Engineer: A tryptophan sits on a helix at the binding site of our target, the reverse transcriptase zinc-binding domain-containing protein from Artemisia annua.

The target sequence is: MRWGIQSVNRCYLCYNKAEDLDHLLFQCQFATEIWGKIKSLAEISGQGNNCNETINDMVNAGNGNNIMSVVRRLLLAAFVYNIWKERNGRIFRDVARSCEDVFKGMVETVKTRLMNLTVKDSVVVRRMERTGLLASGYQ

The starting design, a 69-residue minibinder, is: DDREELKKKLVAVLEKILEKMRKGQPPSPDEMRELAAALVKVFDPNAGSKEVEELADLVASLAEEFARD

The predicted pose of the binder on its target:
Amino acid sequence: MRWGIQSVNRCYLCYNKAEDLDHLLFQCQFATEIWGKIKSLAEISGQGNNCNETINDMVNAGNGNNIMSVVRRLLLAAFVYNIWKERNGRIFRDVARSCEDVFKGMVETVKTRLMNLTVKDSVVVRRMERTGLLASGYQ
Amino acid sequence: DDREELKKKLVAVLEKILEKMRKGQPPSPDEMRELAAALVKVFDPNAGSKEVEELADLVASLAEEFARD
């Protein structure tokens, strides 16, 4: 048993700090690069760097039942899942993806799902397409 | 206030997901539905069951899609 390694519970994405909820999602260098891109896409302002502050930032951006607020909630849920997926991919499959690849894959899946649901307010879909198209194409 | 309690509930759901993640287990569809429900309530405390169910179904569907990758 050569690897009697004493785990310090360091974040497996950045290896800098303990892997608690606030760090993993909103302070980790890897995660914050992705979350920053999401904030730009979803028009979320603010400099929150923990769950409570980030939730406040999202609520301040919009807190009704409009389509943009739905998109923000979807993107947070997708972000949580994909940070988990990347972390566990690195630990258990020895496979790592870049921030850009994780972000692009996540956005494409969310966008495709929204289009399949026949989104009633196409402004949100067009806004996501313009931002995503400008980021991934000539638009 | 009521929003502070709803935020605590959302954080508790996120902590449950983190515990599963540390065990190498994916969040279950039910856990992703719970996350979605907590999100809806934090953003709109007066949201009805239909609004909650709609987001929960969508989030669970996204989670299944991500699992296939």
């Amino acid at each position: 048993m050569r690897w009697g390694i004493q785990s310090v519970n360091r974040c497996y994405l950045c290896y800098n700090k303990a892997e608690d909820l606030d760090h993993l999602l909103f302070q980790c260098q890897f995660a914050t690069e992705i979350w920053g891109k999401i904030k730009s896409l979803a028009e979320i302002s603010g400099q929150g760097n923990n769950c409570n502050e980030t939730i406040n930032d999202m609520v301040n951006a919009g807190n009704g039942n409009n389509i943009m607020s739905v998109v923000r909630r979807l993107l947070l849920a997708a972000f949580v899942y994909n940070i988990w997926k990347e972390r566990n991919g690195r630990i258990f499959r020895d496979v790592a993806r870049s921030c850009e690849d994780v972000f692009k894959g996540m956005v494409e899946t969310v966008k495709t799902r929204l289009m399949n649901l026949t989104v009633k307010d196409s402004v949100v879909v067009r806004r996501m397409e313009r931002t995503g198209l400008l980021a991934s194409g000539y638009q | 206030d009521d929003r502070e309690e709803l935020k605590k509930k959302l954080v508790a759901v996120l902590e449950k997901i983190l515990e599963k993640m540390r065990k190498g287990q994916p969040p279950s569809p039910d856990e992703m539905r719970e996350l979605a429900a907590a999100l809806v309530k934090v953003f709109d405390p007066n949201a009805g069951s239909k609004e909650v169910e709609e987001l929960a179904d969508l989030v669970a569907s996204l989670a299944e899609e991500f699992a296939r990758d």

How do they meet?

Analyst: That tryptophan is Trp84. The binder's first helix and the following loop gather around it, the second helix covers target Arg73, Ala77 and Tyr81, and the third reaches target Thr109 and Arg113. All structures here are computed, and the binding effects are predicted from them rather than measured.

Engineer: Is the p.Phe43Trp + p.Phe66Trp variant predicted to strengthen or weaken binding?

Analyst: Predicted to weaken it greatly, so the starting design remains the current lead. In binder helix 2, Trp43 keeps most of the old contacts. In helix 3, Trp66 leaves target Ala78, Asn82, Met106 and Thr109 for Trp84, and binder Pro27 loses its packing. The larger ring may fit poorly there, though neither swap is tested alone.

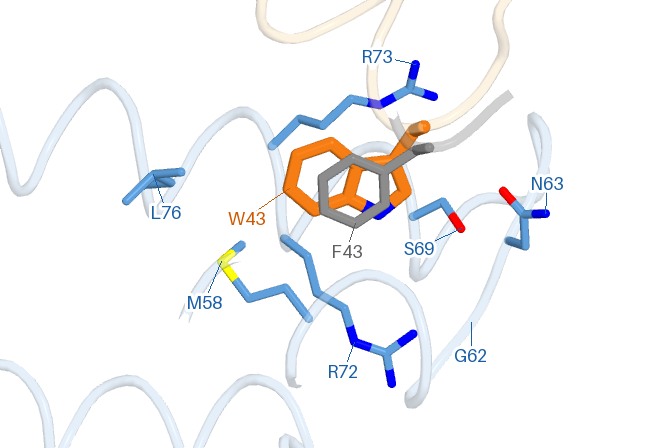
The p.Phe43Trp swap, old side chain gray and new orange, with target residues including Met58, Ser69 and Arg73 in blue. Throughout, dashed lines are the polar contacts of just the one model drawn; a bond that most other predictions lack is treated as absent in the text.

Engineer: Is p.Leu39Gln + p.Ala63Tyr predicted to bind more strongly?

Analyst: No, far more weakly in the model. In binder helix 2, Gln39 trades packing against target Arg73 for a hydrogen bond to its backbone, perhaps poor compensation for burying an amide. Tyr63, in helix 3, still meets target Tyr81, while binder Met21 and Gln25 lose contacts.

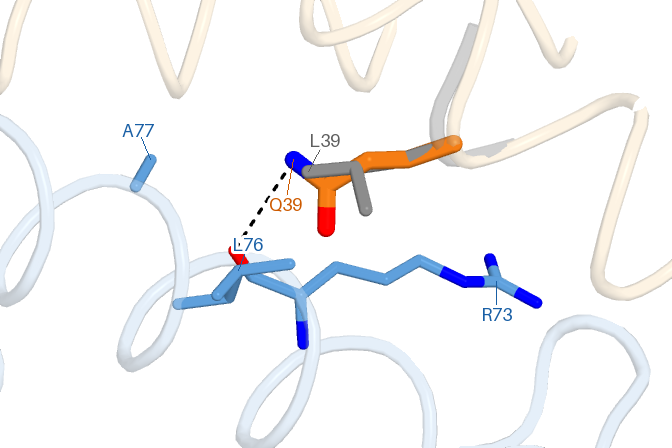
The p.Leu39Gln swap beside target Arg73, Leu76 and Ala77.

Engineer: Is the expected effect of p.Leu35Lys + p.Val59Ile on affinity positive, negative or null?

Analyst: Strongly negative. Both original residues rest on target Ala77, from helices 2 and 3. The variant cannot be placed reliably, so its contacts are unknown. A charge on this nonpolar patch is a plausible cause.

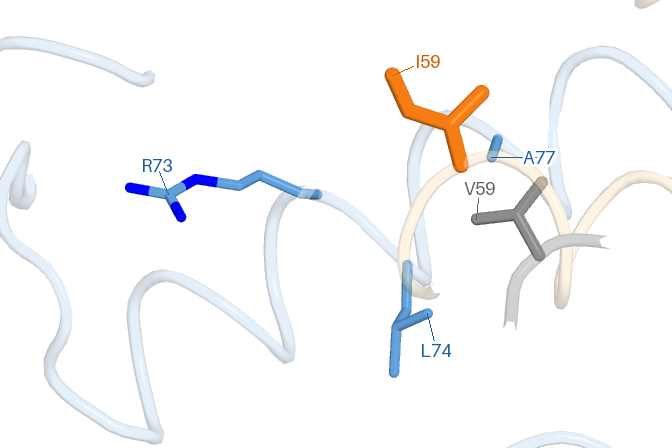
The p.Val59Ile swap, overlaid on the earlier pose, with target Arg73, Leu74 and Ala77.

Engineer: True or false: p.Arg3Lys + p.Glu51Asp + p.Ala63Gly strengthens predicted binding.

Analyst: False; predicted binding gets much weaker. Binder positions 3 and 51 only graze the target to begin with, but Gly63 gives up most of alanine's contact with target Tyr81. Glycine may also destabilize helix 3, where binder Leu62 shifts off target Val110 and Arg113.

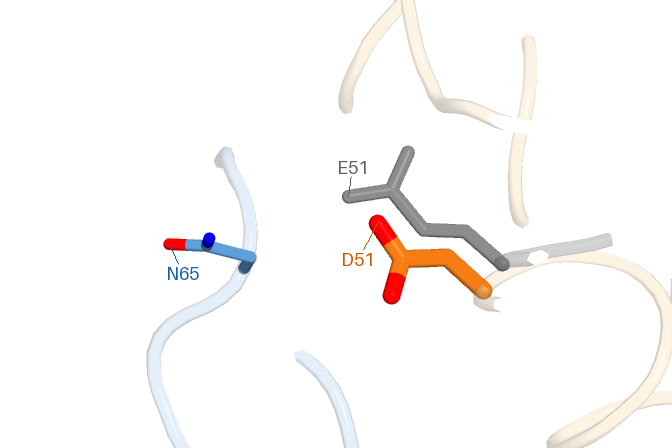
The p.Glu51Asp swap near target Asn65.

Engineer: Would p.Leu10Lys + p.Leu18Phe tighten or loosen the modelled grip?

Analyst: Loosen it sharply. In binder helix 1, Leu10 normally lies against target Ile55, and Leu18 against target Asp20 and Leu21. No trustworthy arrangement emerges for the variant, so a mismatch between lysine's charge and that isoleucine is only a guess.

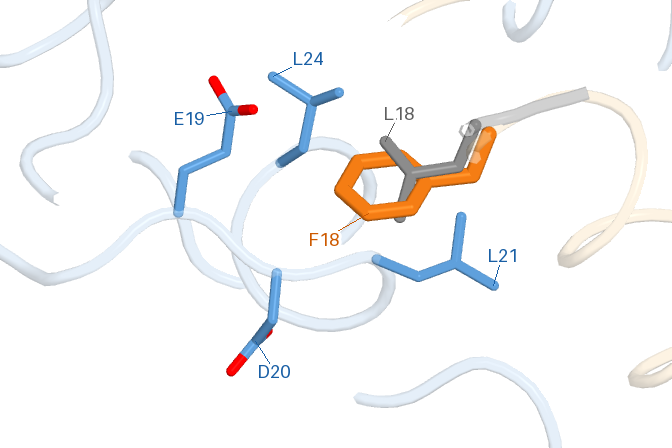
The p.Leu18Phe swap with target Glu19, Asp20, Leu21 and Leu24.

Engineer: Would p.Arg3Lys + p.Leu55Ala be expected to bind less well than the current lead?

Analyst: Yes, less well. Binder position 3 stays marginal, while shortening Leu55 in helix 3 removes its packing against target Arg73 and Leu74. That loss seems the likelier cause.

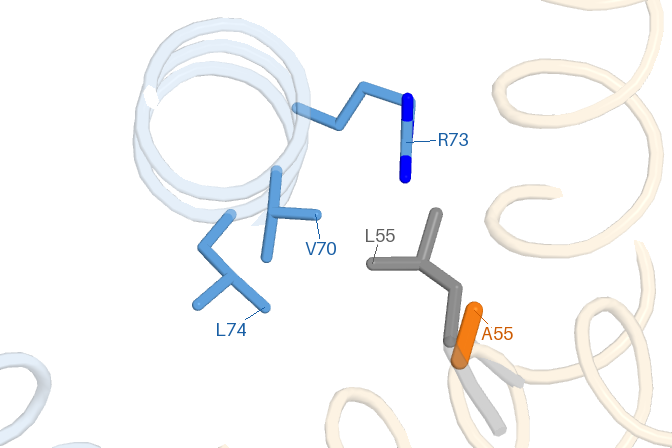
The p.Leu55Ala swap facing target Val70, Arg73 and Leu74.

Engineer: Is p.Ala63Phe + p.Ala67Ile predicted to strengthen or weaken binding?

Analyst: Predicted to weaken it greatly. Near the end of helix 3, Phe63 still touches target Tyr81 and Ile67 still only brushes it. Binder Met32 loses that tyrosine, and binder Leu55 and Leu58 lose target Leu74, suggesting that the added bulk displaces the helices.

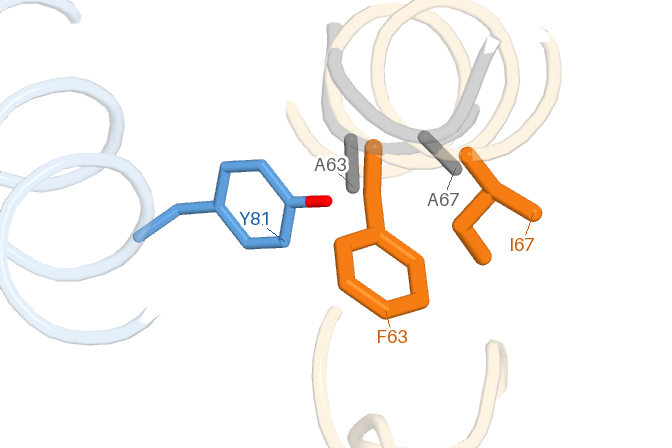
The p.Ala63Phe + p.Ala67Ile swaps around target Tyr81.

Engineer: Is p.Leu18Tyr + p.Leu35Met + p.Leu62Glu predicted to bind more strongly?

Analyst: No, the prediction is far weaker. Binder Tyr18 adds a hydrogen bond to target Glu19, and Met35 stays on target Ala77. In helix 3, however, Glu62 keeps only target Thr109, losing Leu74, Val110 and Arg113. A carboxylate probably suits that largely hydrophobic patch badly.

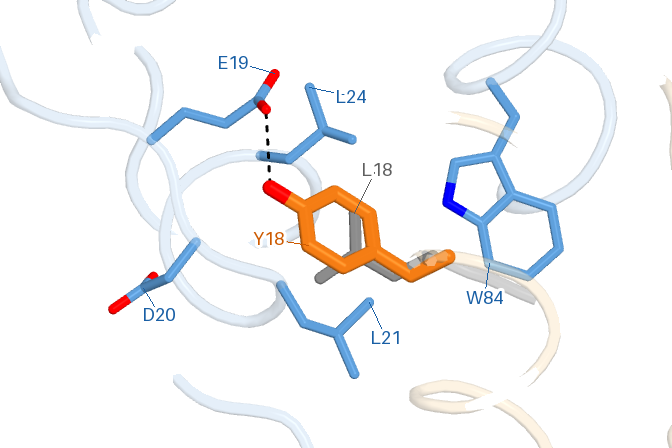
The p.Leu18Tyr swap with target Glu19, Leu21, Leu24 and Trp84.

Engineer: Is the computed effect of p.Glu15Ile + p.Met21Leu on affinity positive, negative or null?

Analyst: Negative, by a wide margin. In binder helix 1, Ile15 meets target Leu21 as glutamate does. The binder's new Leu21 keeps target Trp84 but loses Leu24, Arg87 and Asn88, including backbone hydrogen bonds with the last two. Losing those bonds may unsettle this end of the helix.

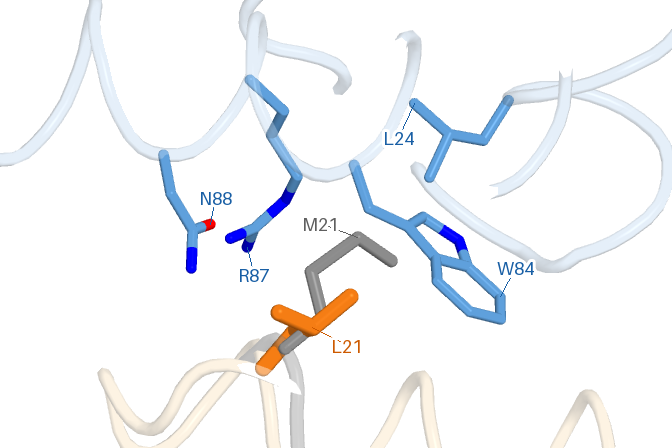
The p.Met21Leu swap among target Leu24, Trp84, Arg87 and Asn88.

Engineer: True or false: p.Pro26Met + p.Phe43Leu strengthens predicted binding.

Analyst: True, predicted binding improves, and both swaps enter the current lead. In the binder's loop, Pro26 touches only target Trp84, whereas the longer, flexible methionine also reaches Tyr81, Lys85 and Asn88. Binder Leu43 keeps target Met58 and Arg73, drops Val59 and makes a backbone hydrogen bond with Asn63. Wider coverage by the loop may help, but either swap could be responsible.

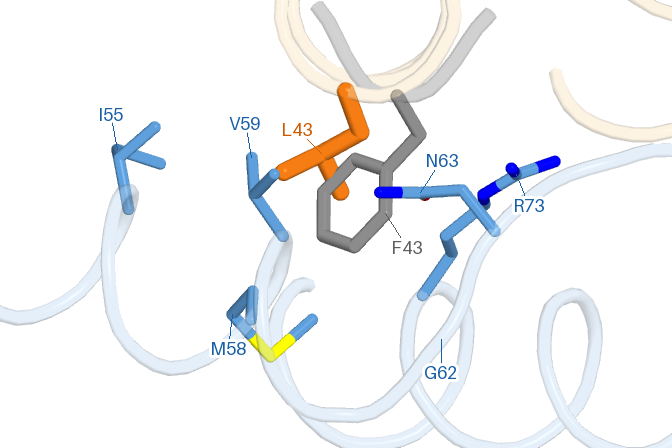
The p.Phe43Leu swap near target Met58, Val59, Asn63 and Arg73.

Engineer: Would p.Leu39Pro + p.Asp69Ser tighten or loosen the modelled grip?

Analyst: Loosen it severely. Binder Leu39 normally rests against target Arg73 and Leu76, and the terminal Asp69 forms a salt bridge with target Lys85. The variant's placement is too uncertain to read contacts from. Proline lacks the backbone hydrogen a helix relies on, so it may disrupt helix 2.

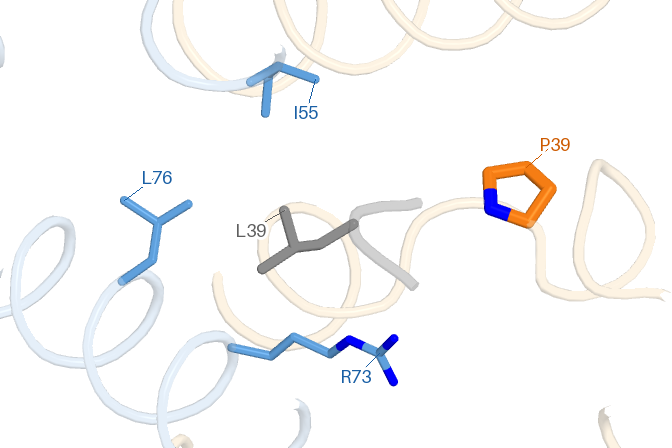
The p.Leu39Pro swap, overlaid on the earlier pose, with target Ile55, Arg73 and Leu76.

Engineer: Would p.Leu18Gln + p.Asp69Gln be expected to bind less well than the current lead?

Analyst: No, it is expected to bind better, and both swaps carry forward. Binder Gln18 keeps target Leu21 and adds packing and a hydrogen bond with Trp84. Binder Gln69 exchanges the salt bridge for a hydrogen bond to target Thr109. Both spots offer polar partners, which may be why a long, neutral amide is accepted.

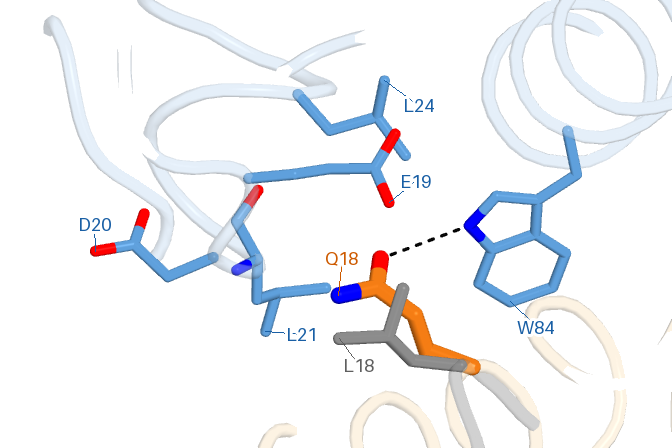
The p.Leu18Gln swap with target Glu19, Leu21 and Trp84.

Engineer: Is p.Met21Gln + p.Ala63Val predicted to strengthen or weaken binding?

Analyst: Neither; predicted binding stays about the same, and the current lead stands. Binder Gln21 stops packing against target Arg87 and Asn88 but retains Trp84 and the backbone bond with Asn88, which may matter more. Binder Val63 sits on target Tyr81 as alanine does.

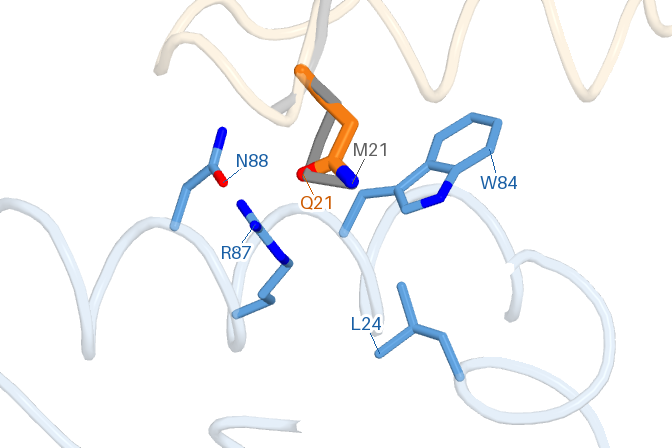
The p.Met21Gln swap beside target Trp84, Arg87 and Asn88.

Engineer: Is p.Gln18Tyr + p.Met21Val + p.Leu39Ile predicted to bind more strongly?

Analyst: Yes, more strongly in the model, and it becomes the current lead. Binder Tyr18 trades the hydrogen bond with target Trp84 for one with Glu19, and spreads across Glu19, Asp20, Leu21 and Trp84. Binder Val21 packs only against target Trp84, but its backbone now bonds with Arg87 as well as Asn88. Binder Ile39 adds target Ala77 to Arg73 and Leu76.

No swap can take sole credit. Tyr18 also appears in the much poorer variant containing Glu62, which suggests that its companions or surroundings are the trouble there.

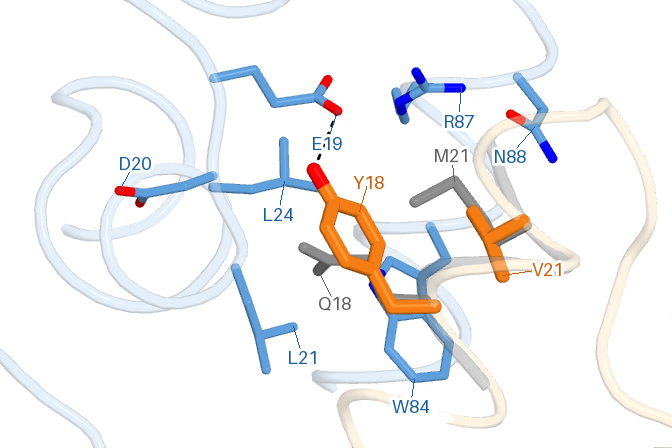
The p.Gln18Tyr + p.Met21Val swaps with target Glu19, Leu21, Trp84, Arg87 and Asn88.

Engineer: Is the expected effect of p.Leu10Phe + p.Ala63Met on affinity positive, negative or null?

Analyst: Essentially null, so neither is kept. Binder Phe10 holds target Ile55 but loses Cys51, and binder Met63 stays on target Tyr81. Since methionine is tolerated, size alone seems not to explain the earlier results with aromatic rings at 63.

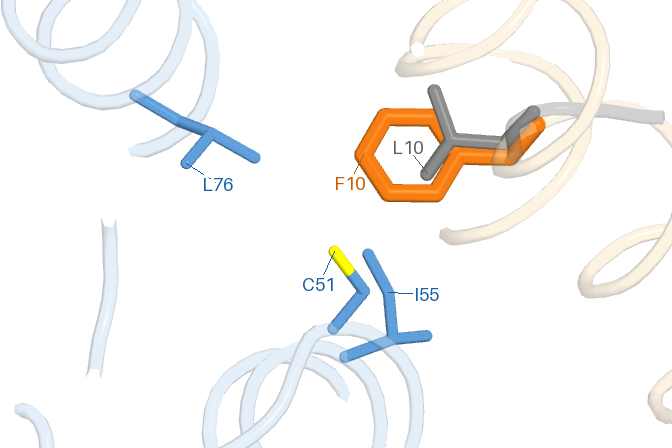
The p.Leu10Phe swap near target Cys51, Ile55 and Leu76.

Engineer: True or false: p.Leu58Arg + p.Leu62Met strengthens predicted binding.

Analyst: False; predicted binding is essentially unchanged, and the current lead stays. In binder helix 3, Arg58 preserves packing with target Leu74, Arg113 and Leu117, probably through its hydrocarbon stem, and bonds to the Arg113 backbone. Binder Met62 keeps leucine's partners and adds target Leu74 and Ala78. The extra contacts bring no evident benefit.

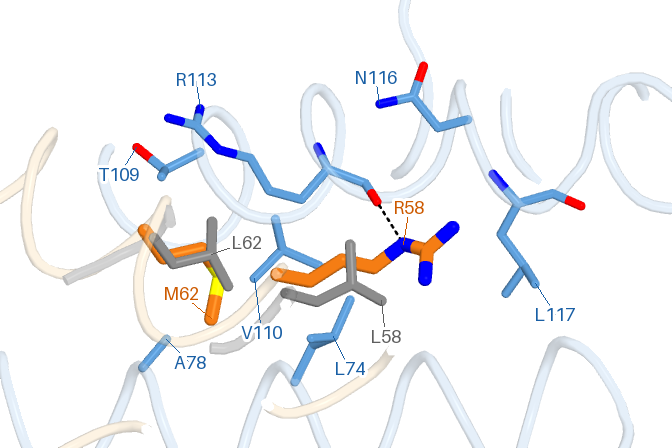
The p.Leu58Arg + p.Leu62Met swaps facing target Leu74, Ala78, Val110, Arg113 and Leu117.

Engineer: Would p.Arg22Trp + p.Ser61Gln tighten or loosen the modelled grip?

Analyst: Neither, likely, and the swaps are not carried forward. At the end of binder helix 1, Arg22 only skims the target, while Trp22 reaches target Met1 and forms a backbone bond with Arg87. In helix 3, Gln61 replaces serine's hydrogen bond to target Arg113 with packing. These changes may be minor or may cancel.

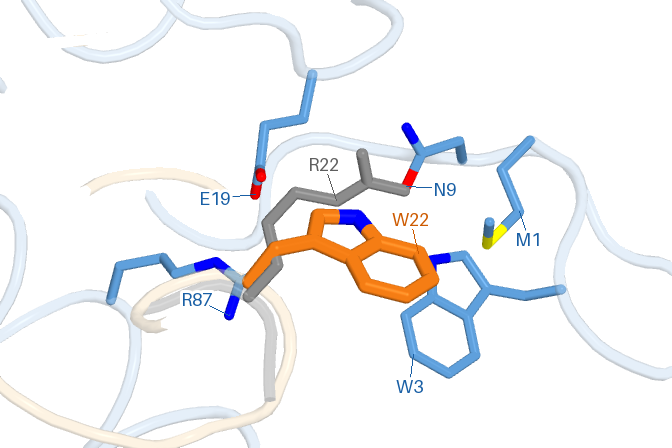
The p.Arg22Trp swap near target Met1, Trp3, Glu19 and Arg87.

Engineer: Would p.Leu14Phe + p.Leu62Met be expected to bind less well than the current lead?

Analyst: No, about as well in the prediction, so the current lead holds. In helix 1, Phe14 adds target Leu21, Leu25 and Cys51 to Val80 and Trp84, and binder Met62 again gains target Leu74. However, binder Leu10, Tyr18 and Leu35 lose contacts, so the ring may simply take space from its neighbours.

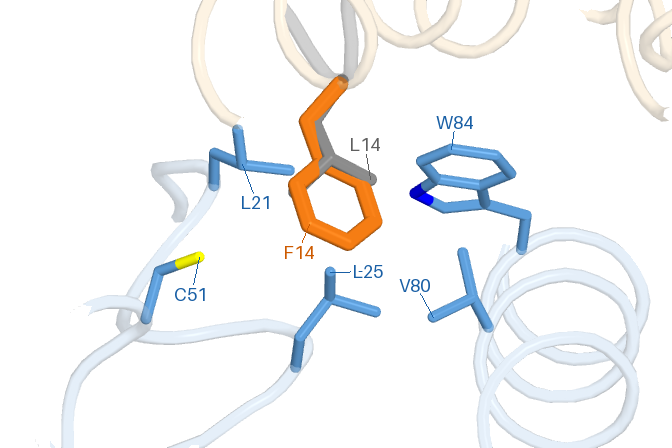
The p.Leu14Phe swap among target Leu21, Leu25, Cys51, Val80 and Trp84.

Engineer: Which design comes out best overall?

Analyst: The one carrying p.Leu18Tyr + p.Met21Val + p.Pro26Met + p.Leu39Ile + p.Phe43Leu + p.Asp69Gln relative to the start. It is predicted to bind far better than the starting design, with a confidently modelled interface.

Its sequence is: DDREELKKKLVAVLEKIYEKVRKGQMPSPDEMRELAAAIVKVLDPNAGSKEVEELADLVASLAEEFARQ

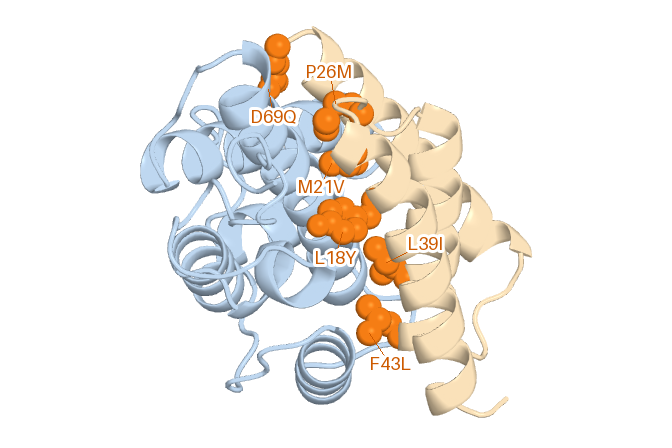
The whole final complex, target pale blue and binder pale orange, with side chains that differ from the start as orange spheres.

Engineer: What does this target want from a binder?

Analyst: The predictions favor surrounding target Trp84 and Tyr81 with mostly nonpolar side chains, here binder Leu14, Ile17, Val21, Met26, Pro27 and Met32, alongside backbone hydrogen bonds with target Asn88. At binder position 18 they favor a residue that both packs and hydrogen-bonds, such as tyrosine or glutamine, and at 69 a neutral amide can replace the salt bridge.

Along target Arg73 to Val80, they favor aliphatic residues at binder positions 35, 39, 55 and 59, with binder Leu10 and Leu43 covering target Ile55. Near target Thr109, they favor leucine or methionine at binder position 62 and keeping Phe66. Binder position 58 tolerates arginine, and 63 accepts alanine, valine or methionine.

They disfavor variants with charges at binder positions 10, 35 or 62, glutamine or proline at 39, alanine at 55, glycine or aromatic rings at 63, tryptophan at 66, or Ile15 paired with Leu21. Every swap comes with others, so each of these preferences is an inference.